The target is an IrrE N-terminal-like domain-containing protein from Deinococcus.

Target sequence: MRLSVVPLVLCSFLASCAPRVLGAPGWEIDALSTKASVKLVNAAEFGFCKDSLVGCSVPMGQGCVIMLDKTYFLNGTDRQKVLLLAHEFGHCLDGSKLLYSHNRFGDAGKIYGQYYAPASEGFAEAYARAYLEKCGTNLAPLGWGKGEKCELPDPKQVTAQNLLK

Starting minibinder sequence: GGKVGKPMSEEDKKKFEEILKKHLEKTGTYKRMKEIYKKNTDEGTKLSPEERKEKKDFIKEMKKEAKENGLNLTKAQVIAVILLYLLQ

Backbone model:
Amino acid sequence: MRLSVVPLVLCSFLASCAPRVLGAPGWEIDALSTKASVKLVNAAEFGFCKDSLVGCSVPMGQGCVIMLDKTYFLNGTDRQKVLLLAHEFGHCLDGSKLLYSHNRFGDAGKIYGQYYAPASEGFAEAYARAYLEKCGTNLAPLGWGKGEKCELPDPKQVTAQNLLK
Amino acid sequence: GGKVGKPMSEEDKKKFEEILKKHLEKTGTYKRMKEIYKKNTDEGTKLSPEERKEKKDFIKEMKKEAKENGLNLTKAQVIAVILLYLLQ
């Protein structure tokens, strides 16, 4: 018996083993007293992320909606997935934990380049890098896949130095 | 990186959800819109030209109805709540 069919196909199918339900519209993050609904969408077709085709978030107080480009997220490397999803969750935490103060991030664009000129974008990217440093590519704390517990970075402790990582 | 849409208050979210609910009830289109938006997110499924127009027209109509009720929502805010309401 050719077990390459059995190990790959059988484990994939017998365990209901798509790591996520690929036809499902998304999942939820419930962390740091913040609930985010993550939706995988065709970002270009909706037109809400006109110059960014990978992700967008709409903070709603203690709630948040994260919209990720389905193709980019699902086909991205583990590092790309972490940096995208943690970045967007960073926007949610900016709202829920920092009341849009951006952890007093200031004008990171003048320090670290024009990409980070909006303080909120600088903060979200710094949060993503703090997450990557602390949790690696483990996305289970953000509701994607399985992995060990990892304590999420405290958004109040994230600074522009995280952008140097 | 991504972009952040304009933040939306819980009060405005709840008000717009009610407007959205009433519109779908009045027009009888909840099932049709849920199908179109679910199809748009399902892997391997593309919308027809007609379905794309229905999706775009729905966004425009809901943004207009929100404005008529005193809510000046961005497209991103409208889409976010539609996705939240129609897709789990």

All structures here are computer models, and every effect on binding is predicted from them rather than measured.

The first mutant is Q77->R, in the binder's fourth helix, where the glutamine only grazes target V58. It scores far below the starting design, which remains the reference. No reliable pose emerges, so we can only suspect that a long, charged side chain fits poorly beside this nonpolar residue.

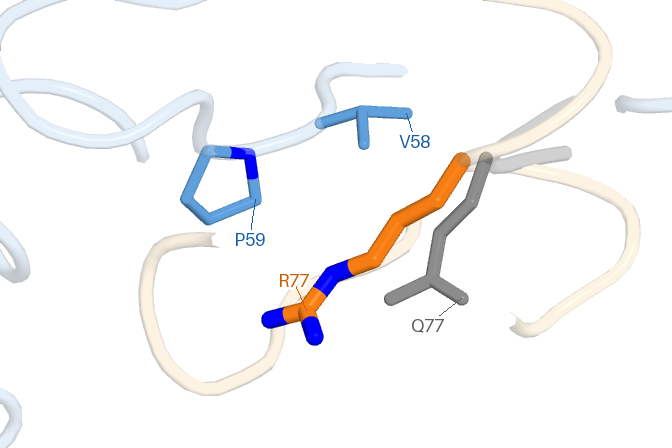
Q77->R near target V58 and P59, with the old side chain gray, the new one orange and target residues blue. Throughout, dashed lines are the polar contacts of just the one model drawn; the discussion ignores those that don't recur across predictions.

Next comes K3->N/M8->L/E10->A. In the binder's N-terminal loop, K3 rests on target S52 and pairs its backbone with G55 and S57, while M8 pairs with P59 and lies against M60. Binder E10, in helix 1, brushes target M60 and G63. Predicted binding is reduced. L8 keeps the methionine's contacts and A10 makes no lasting ones, but N3 holds only the S57 bond. Weaker pairing with the target strand may be responsible, though the swaps are not separated here.

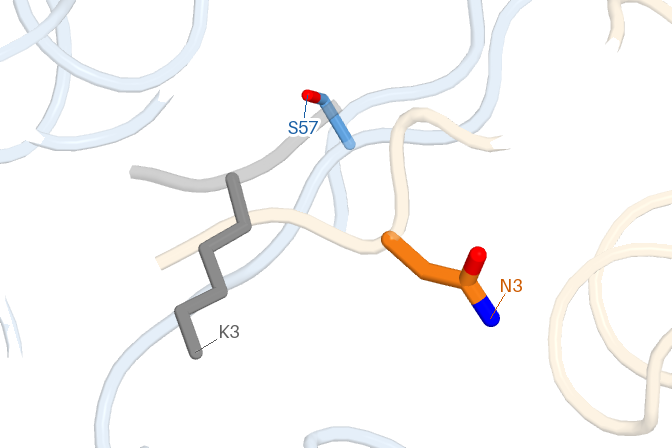
K3->N by target S57, with the old binder overlaid on the new pose.

K55->M changes a helix 3 lysine that leans on target F46. The mutant comes out ahead in the prediction and becomes the reference. Methionine touches both E45 and F46, and binder N40 gains hydrogen bonds to target N42 and K70, replacing binder T41 at the latter. A flexible, uncharged chain probably suits the aromatic ring better.

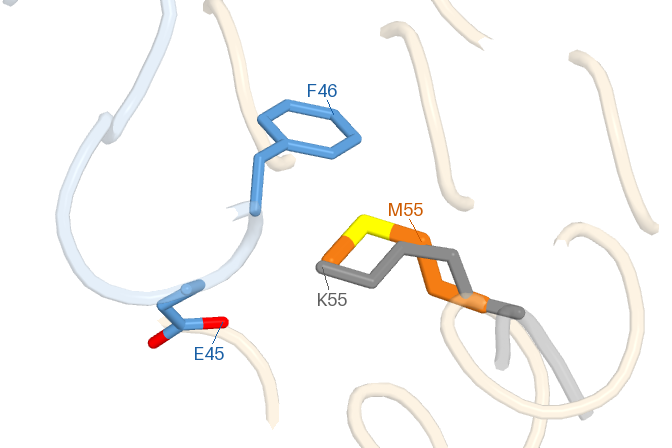
K55->M beside target E45 and F46.

A80->V alters a helix 4 alanine seated against target V58 and V65. This swap is expected to reduce affinity sharply. Valine reaches M60 and M67 as well, while binder N40 loses its bond to target N42. More contacts need not mean a better fit: the branched side chain likely crowds a tight spot.

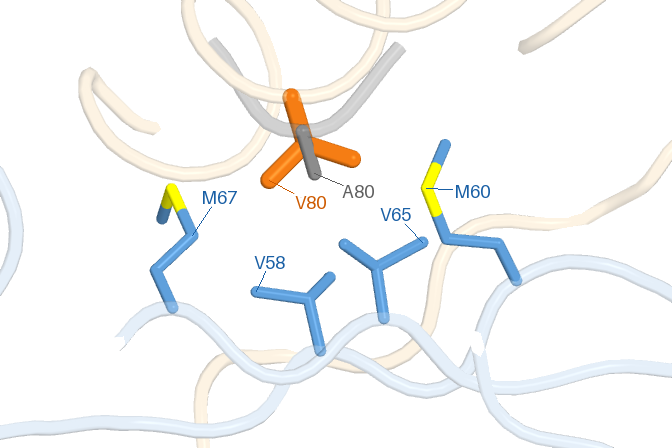
A80->V among target V58, M60, V65 and M67.

In K3->H/D42->E/K46->P, binder K3 has the loop contacts already described, D42 in helix 2 bonds through its backbone to target K70, and loop residue K46 has no stable partner. Predicted binding is improved, and all three swaps enter the reference. H3 keeps both backbone pairings and lies against target L53. E42 makes a backbone bond with target A24 and rests on P25, while P46 has no regular contact yet. The new hold on that target loop may help, but no single swap can be credited.

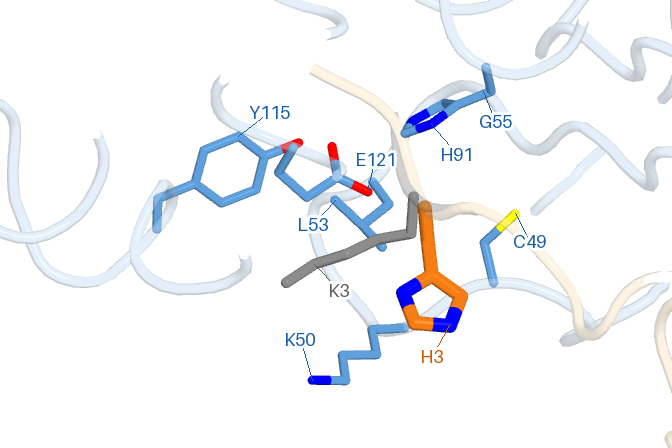
K3->H with target C49, K50, L53, G55, H91, Y115 and E121.

Now consider G1->M/K75->I/A80->M. Binder G1 skims several target residues, including V54 and Y115. In helix 4, K75 hydrogen-bonds to the backbone of target F46, and A80 sits on V58 and V65. The mutant scores well below the reference. M1 gains backbone bonds and touches target Y72, I75 loses the F46 bond, and M80 spreads across the target from C56 to M67. Crowding at position 80 would agree with the valine result, although the other swaps may contribute.

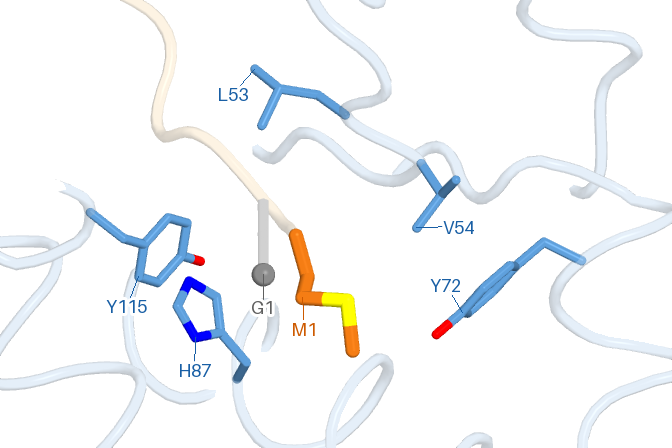
G1->M near target L53, V54, Y72, H87 and Y115.

P7->W/E43->Y/K75->M replaces a loop proline nestled against target P59 and Y100, a loop glutamate that hardly meets G23, and the lysine bonded to F46. It falls far behind in the prediction. W7 extends to target M60 and G61, Y43 finds L74, and M75 loses the F46 bond. Giving up that bond or the proline's rigidity could outweigh the added contact, but the effects are entangled.

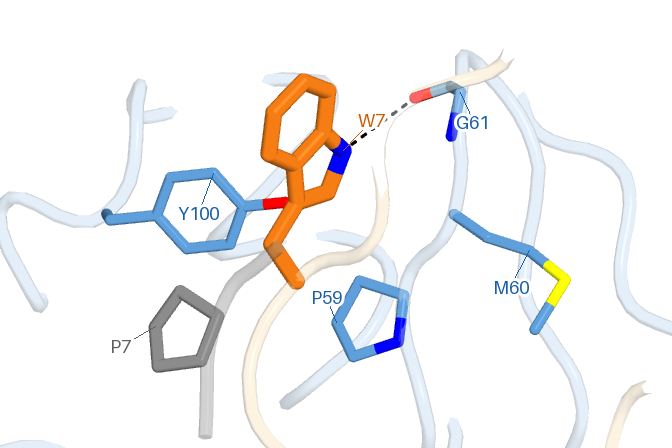
P7->W with target P59, M60, G61 and Y100.

L47->F/L84->I/L87->M exchanges three binder leucines. Loop residue L47 grazes target E45, L84 in helix 4 lies on V65, and L87, near the C-terminus, bonds through its backbone to K39. Predicted binding is greatly reduced. F47 settles against E45 and I84 keeps V65, but M87 only brushes K39. Binder N40 also loses bonds to target E45 and K70, suggesting a wider disturbance that cannot be assigned to one swap.

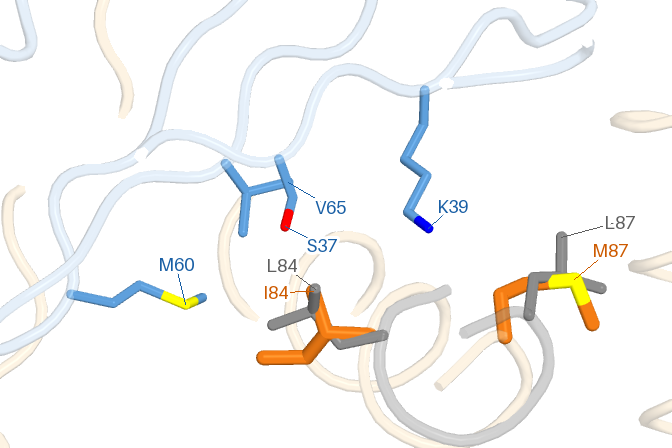
L84->I and L87->M near target S37, K39, M60 and V65.

M8->L is now tested alone, at the loop position that pairs with target P59 and covers M60. Predicted binding is essentially unchanged, and the reference keeps methionine. Leucine preserves both contacts, so either nonpolar side chain seems to serve. This hints that the earlier triple mutant suffered from its other swaps.

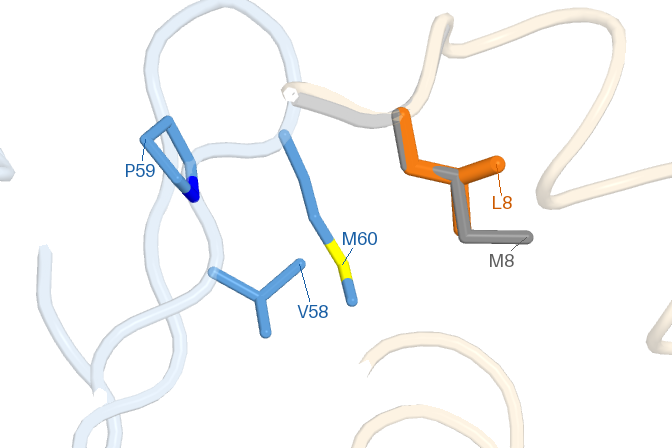
M8->L beside target V58, P59 and M60.

With L87->D, the residue whose backbone bonds to target K39 becomes acidic. The mutant scores below the reference. Aspartate forms a salt bridge with K39, but other contacts disappear, including binder Y37 on target F46. An exposed ion pair often gains little, because both charges are already well served by water.

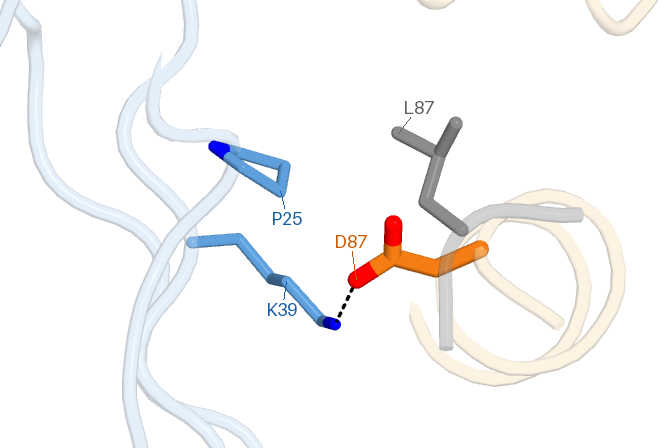
L87->D near target P25 and K39.

P7->L changes just the proline lying against target P59 and Y100. A large drop in affinity is predicted. Leucine keeps both partners and adds M60, so lost contacts do not explain it. Proline's ring restricts the backbone and may hold this loop in shape for strand pairing, something neither leucine nor tryptophan can do.

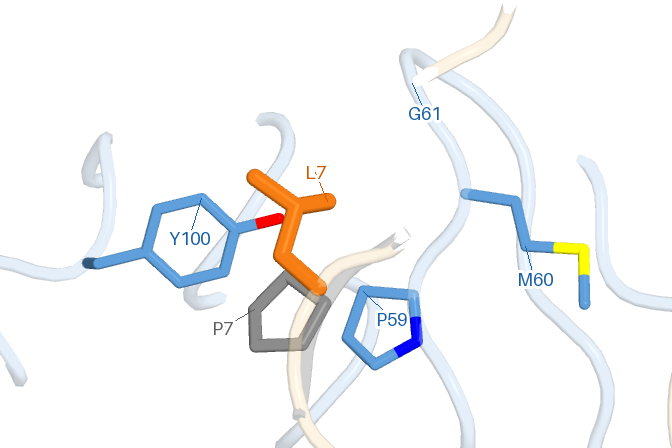
P7->L with target P59, M60, G61 and Y100.

G5->E adds a side chain where the binder's loop pairs with target S57 through backbone alone. The swap is expected to enhance affinity and is carried into the reference. Glutamate keeps the pairing and rests on target V58, and binder H3 now reaches C49, although backbone bonds to target E88 and E121 are lost. The added packing and a less flexible backbone probably steady the loop.

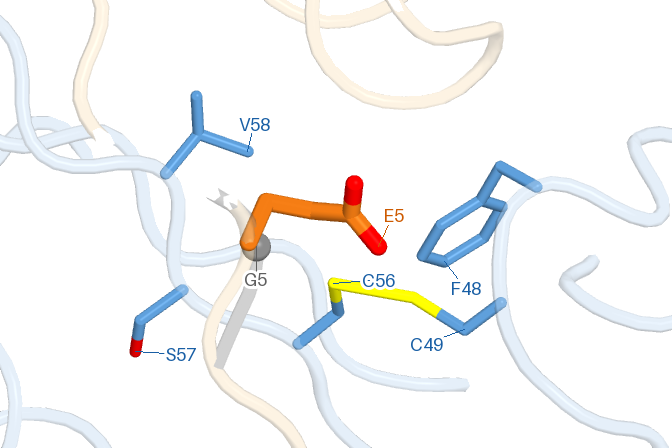
G5->E among target F48, C49, C56, S57 and V58.

R52->Y replaces the helix 3 arginine that lies against target E45 and forms a salt bridge with it. The mutant comes out far behind in the prediction. Tyrosine still touches E45 but cannot balance its charge, and binder E42 loses its bond to target A24. Here the ion pair appears to matter, perhaps because it comes with close packing.

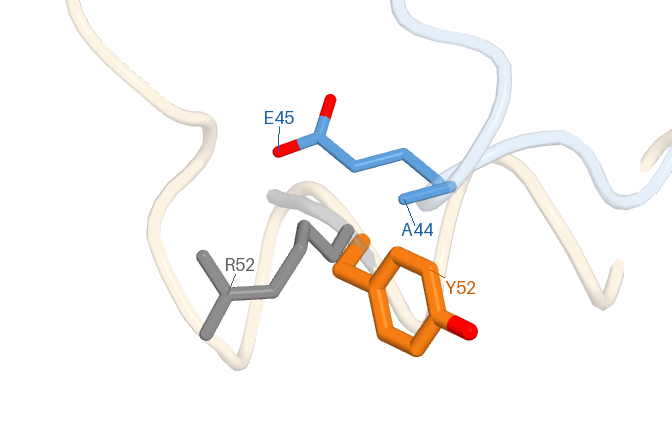
R52->Y beside target A44 and E45.

E5->K reverses the charge of the binder residue that pairs with target S57 and touches V58. Predicted binding is strongly reduced. K5 has no lasting contact, and binder H3 loses its hold on target C49, G55 and S57. Since both glycine and glutamate maintain the pairing, the positive charge is a likely cause, possibly through repulsion from target K50.

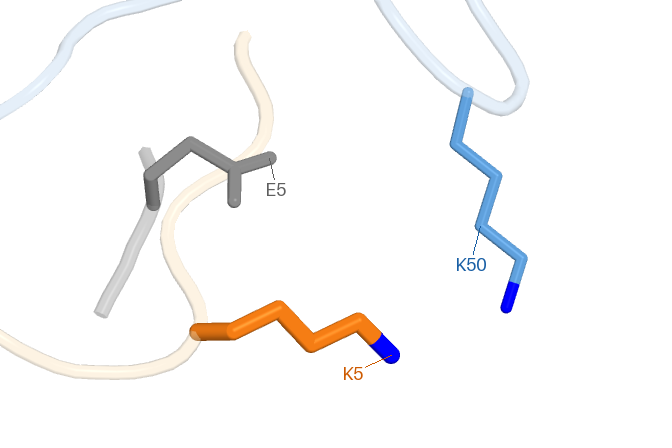
E5->K near target K50, with the old binder overlaid on the new pose.

L87->I substitutes an isomer for the leucine whose backbone bonds to target K39. It scores below the reference. The bond survives, but elsewhere binder T41 leaves target V41 and binder E42 leaves A24. The local contacts offer no explanation, though with the aspartate result this suggests a preference for leucine's shape.

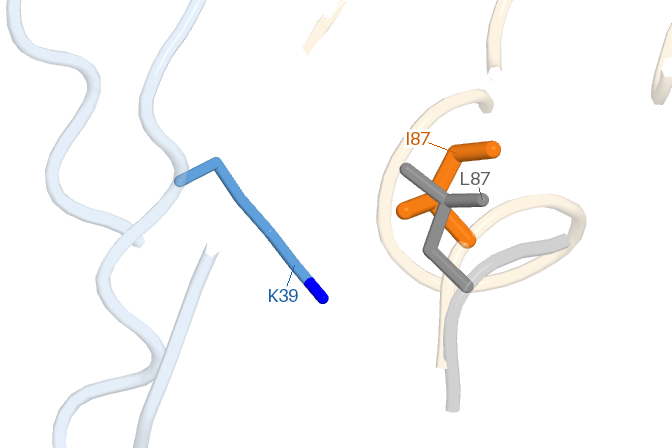
L87->I beside target K39.

P46->S changes a binder loop proline that by now rests on target P19. The swap is expected to reduce affinity. Serine leaves P19 and only grazes E45, while binder E42 and E43 lose their bonds to target A24 and K70. Proline probably stiffens this loop and positions its neighbors.

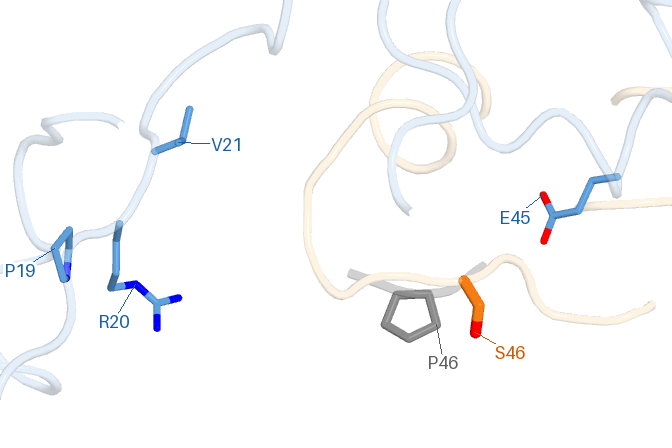
P46->S with target P19, R20, V21 and E45.

The best design overall carries K3->H/G5->E/D42->E/K46->P/K55->M. It scores far above the start, and its interface is modelled with confidence.

Final sequence: GGHVEKPMSEEDKKKFEEILKKHLEKTGTYKRMKEIYKKNTEEGTPLSPEERKEMKDFIKEMKKEAKENGLNLTKAQVIAVILLYLLQ

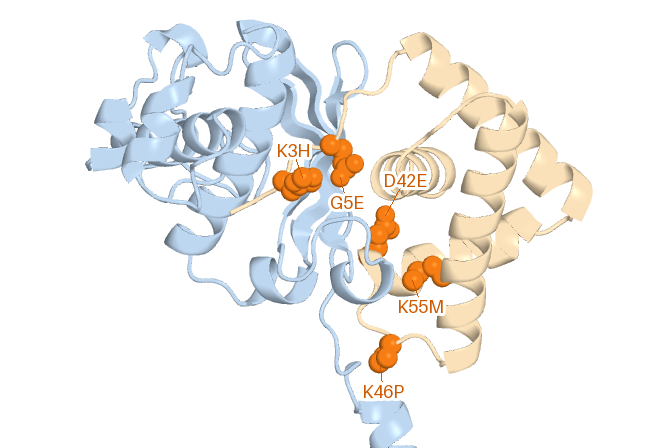
The whole final complex, with the target pale blue, the binder pale orange and side chains that differ from the start as orange spheres.

For this target, the predictions favor an N-terminal binder loop that pairs its backbone with the target's G55 to P59 strand. That loop does best with glutamate rather than lysine at 5, proline at 7, and methionine or leucine at 8. Histidine at 3 is compatible with the pairing, though it was never tested alone.

Around target E45 and F46, the models favor a positive charge at binder position 52 and a flexible nonpolar chain at 55, with Y37, N40 and I79 also meeting the ring. Proline at binder position 46 appears to support contacts with the target's P19 to P25 loop. Keeping binder K75 is prudent, although it was only replaced alongside other swaps.

Where helix 4 meets target V58, V65 and M67, the predictions favor a small alanine at 80, with leucine at 87 beside target K39. They argue against arginine at 77, bulk at 80, and replacing either loop proline, even when the substitute touches more of the target.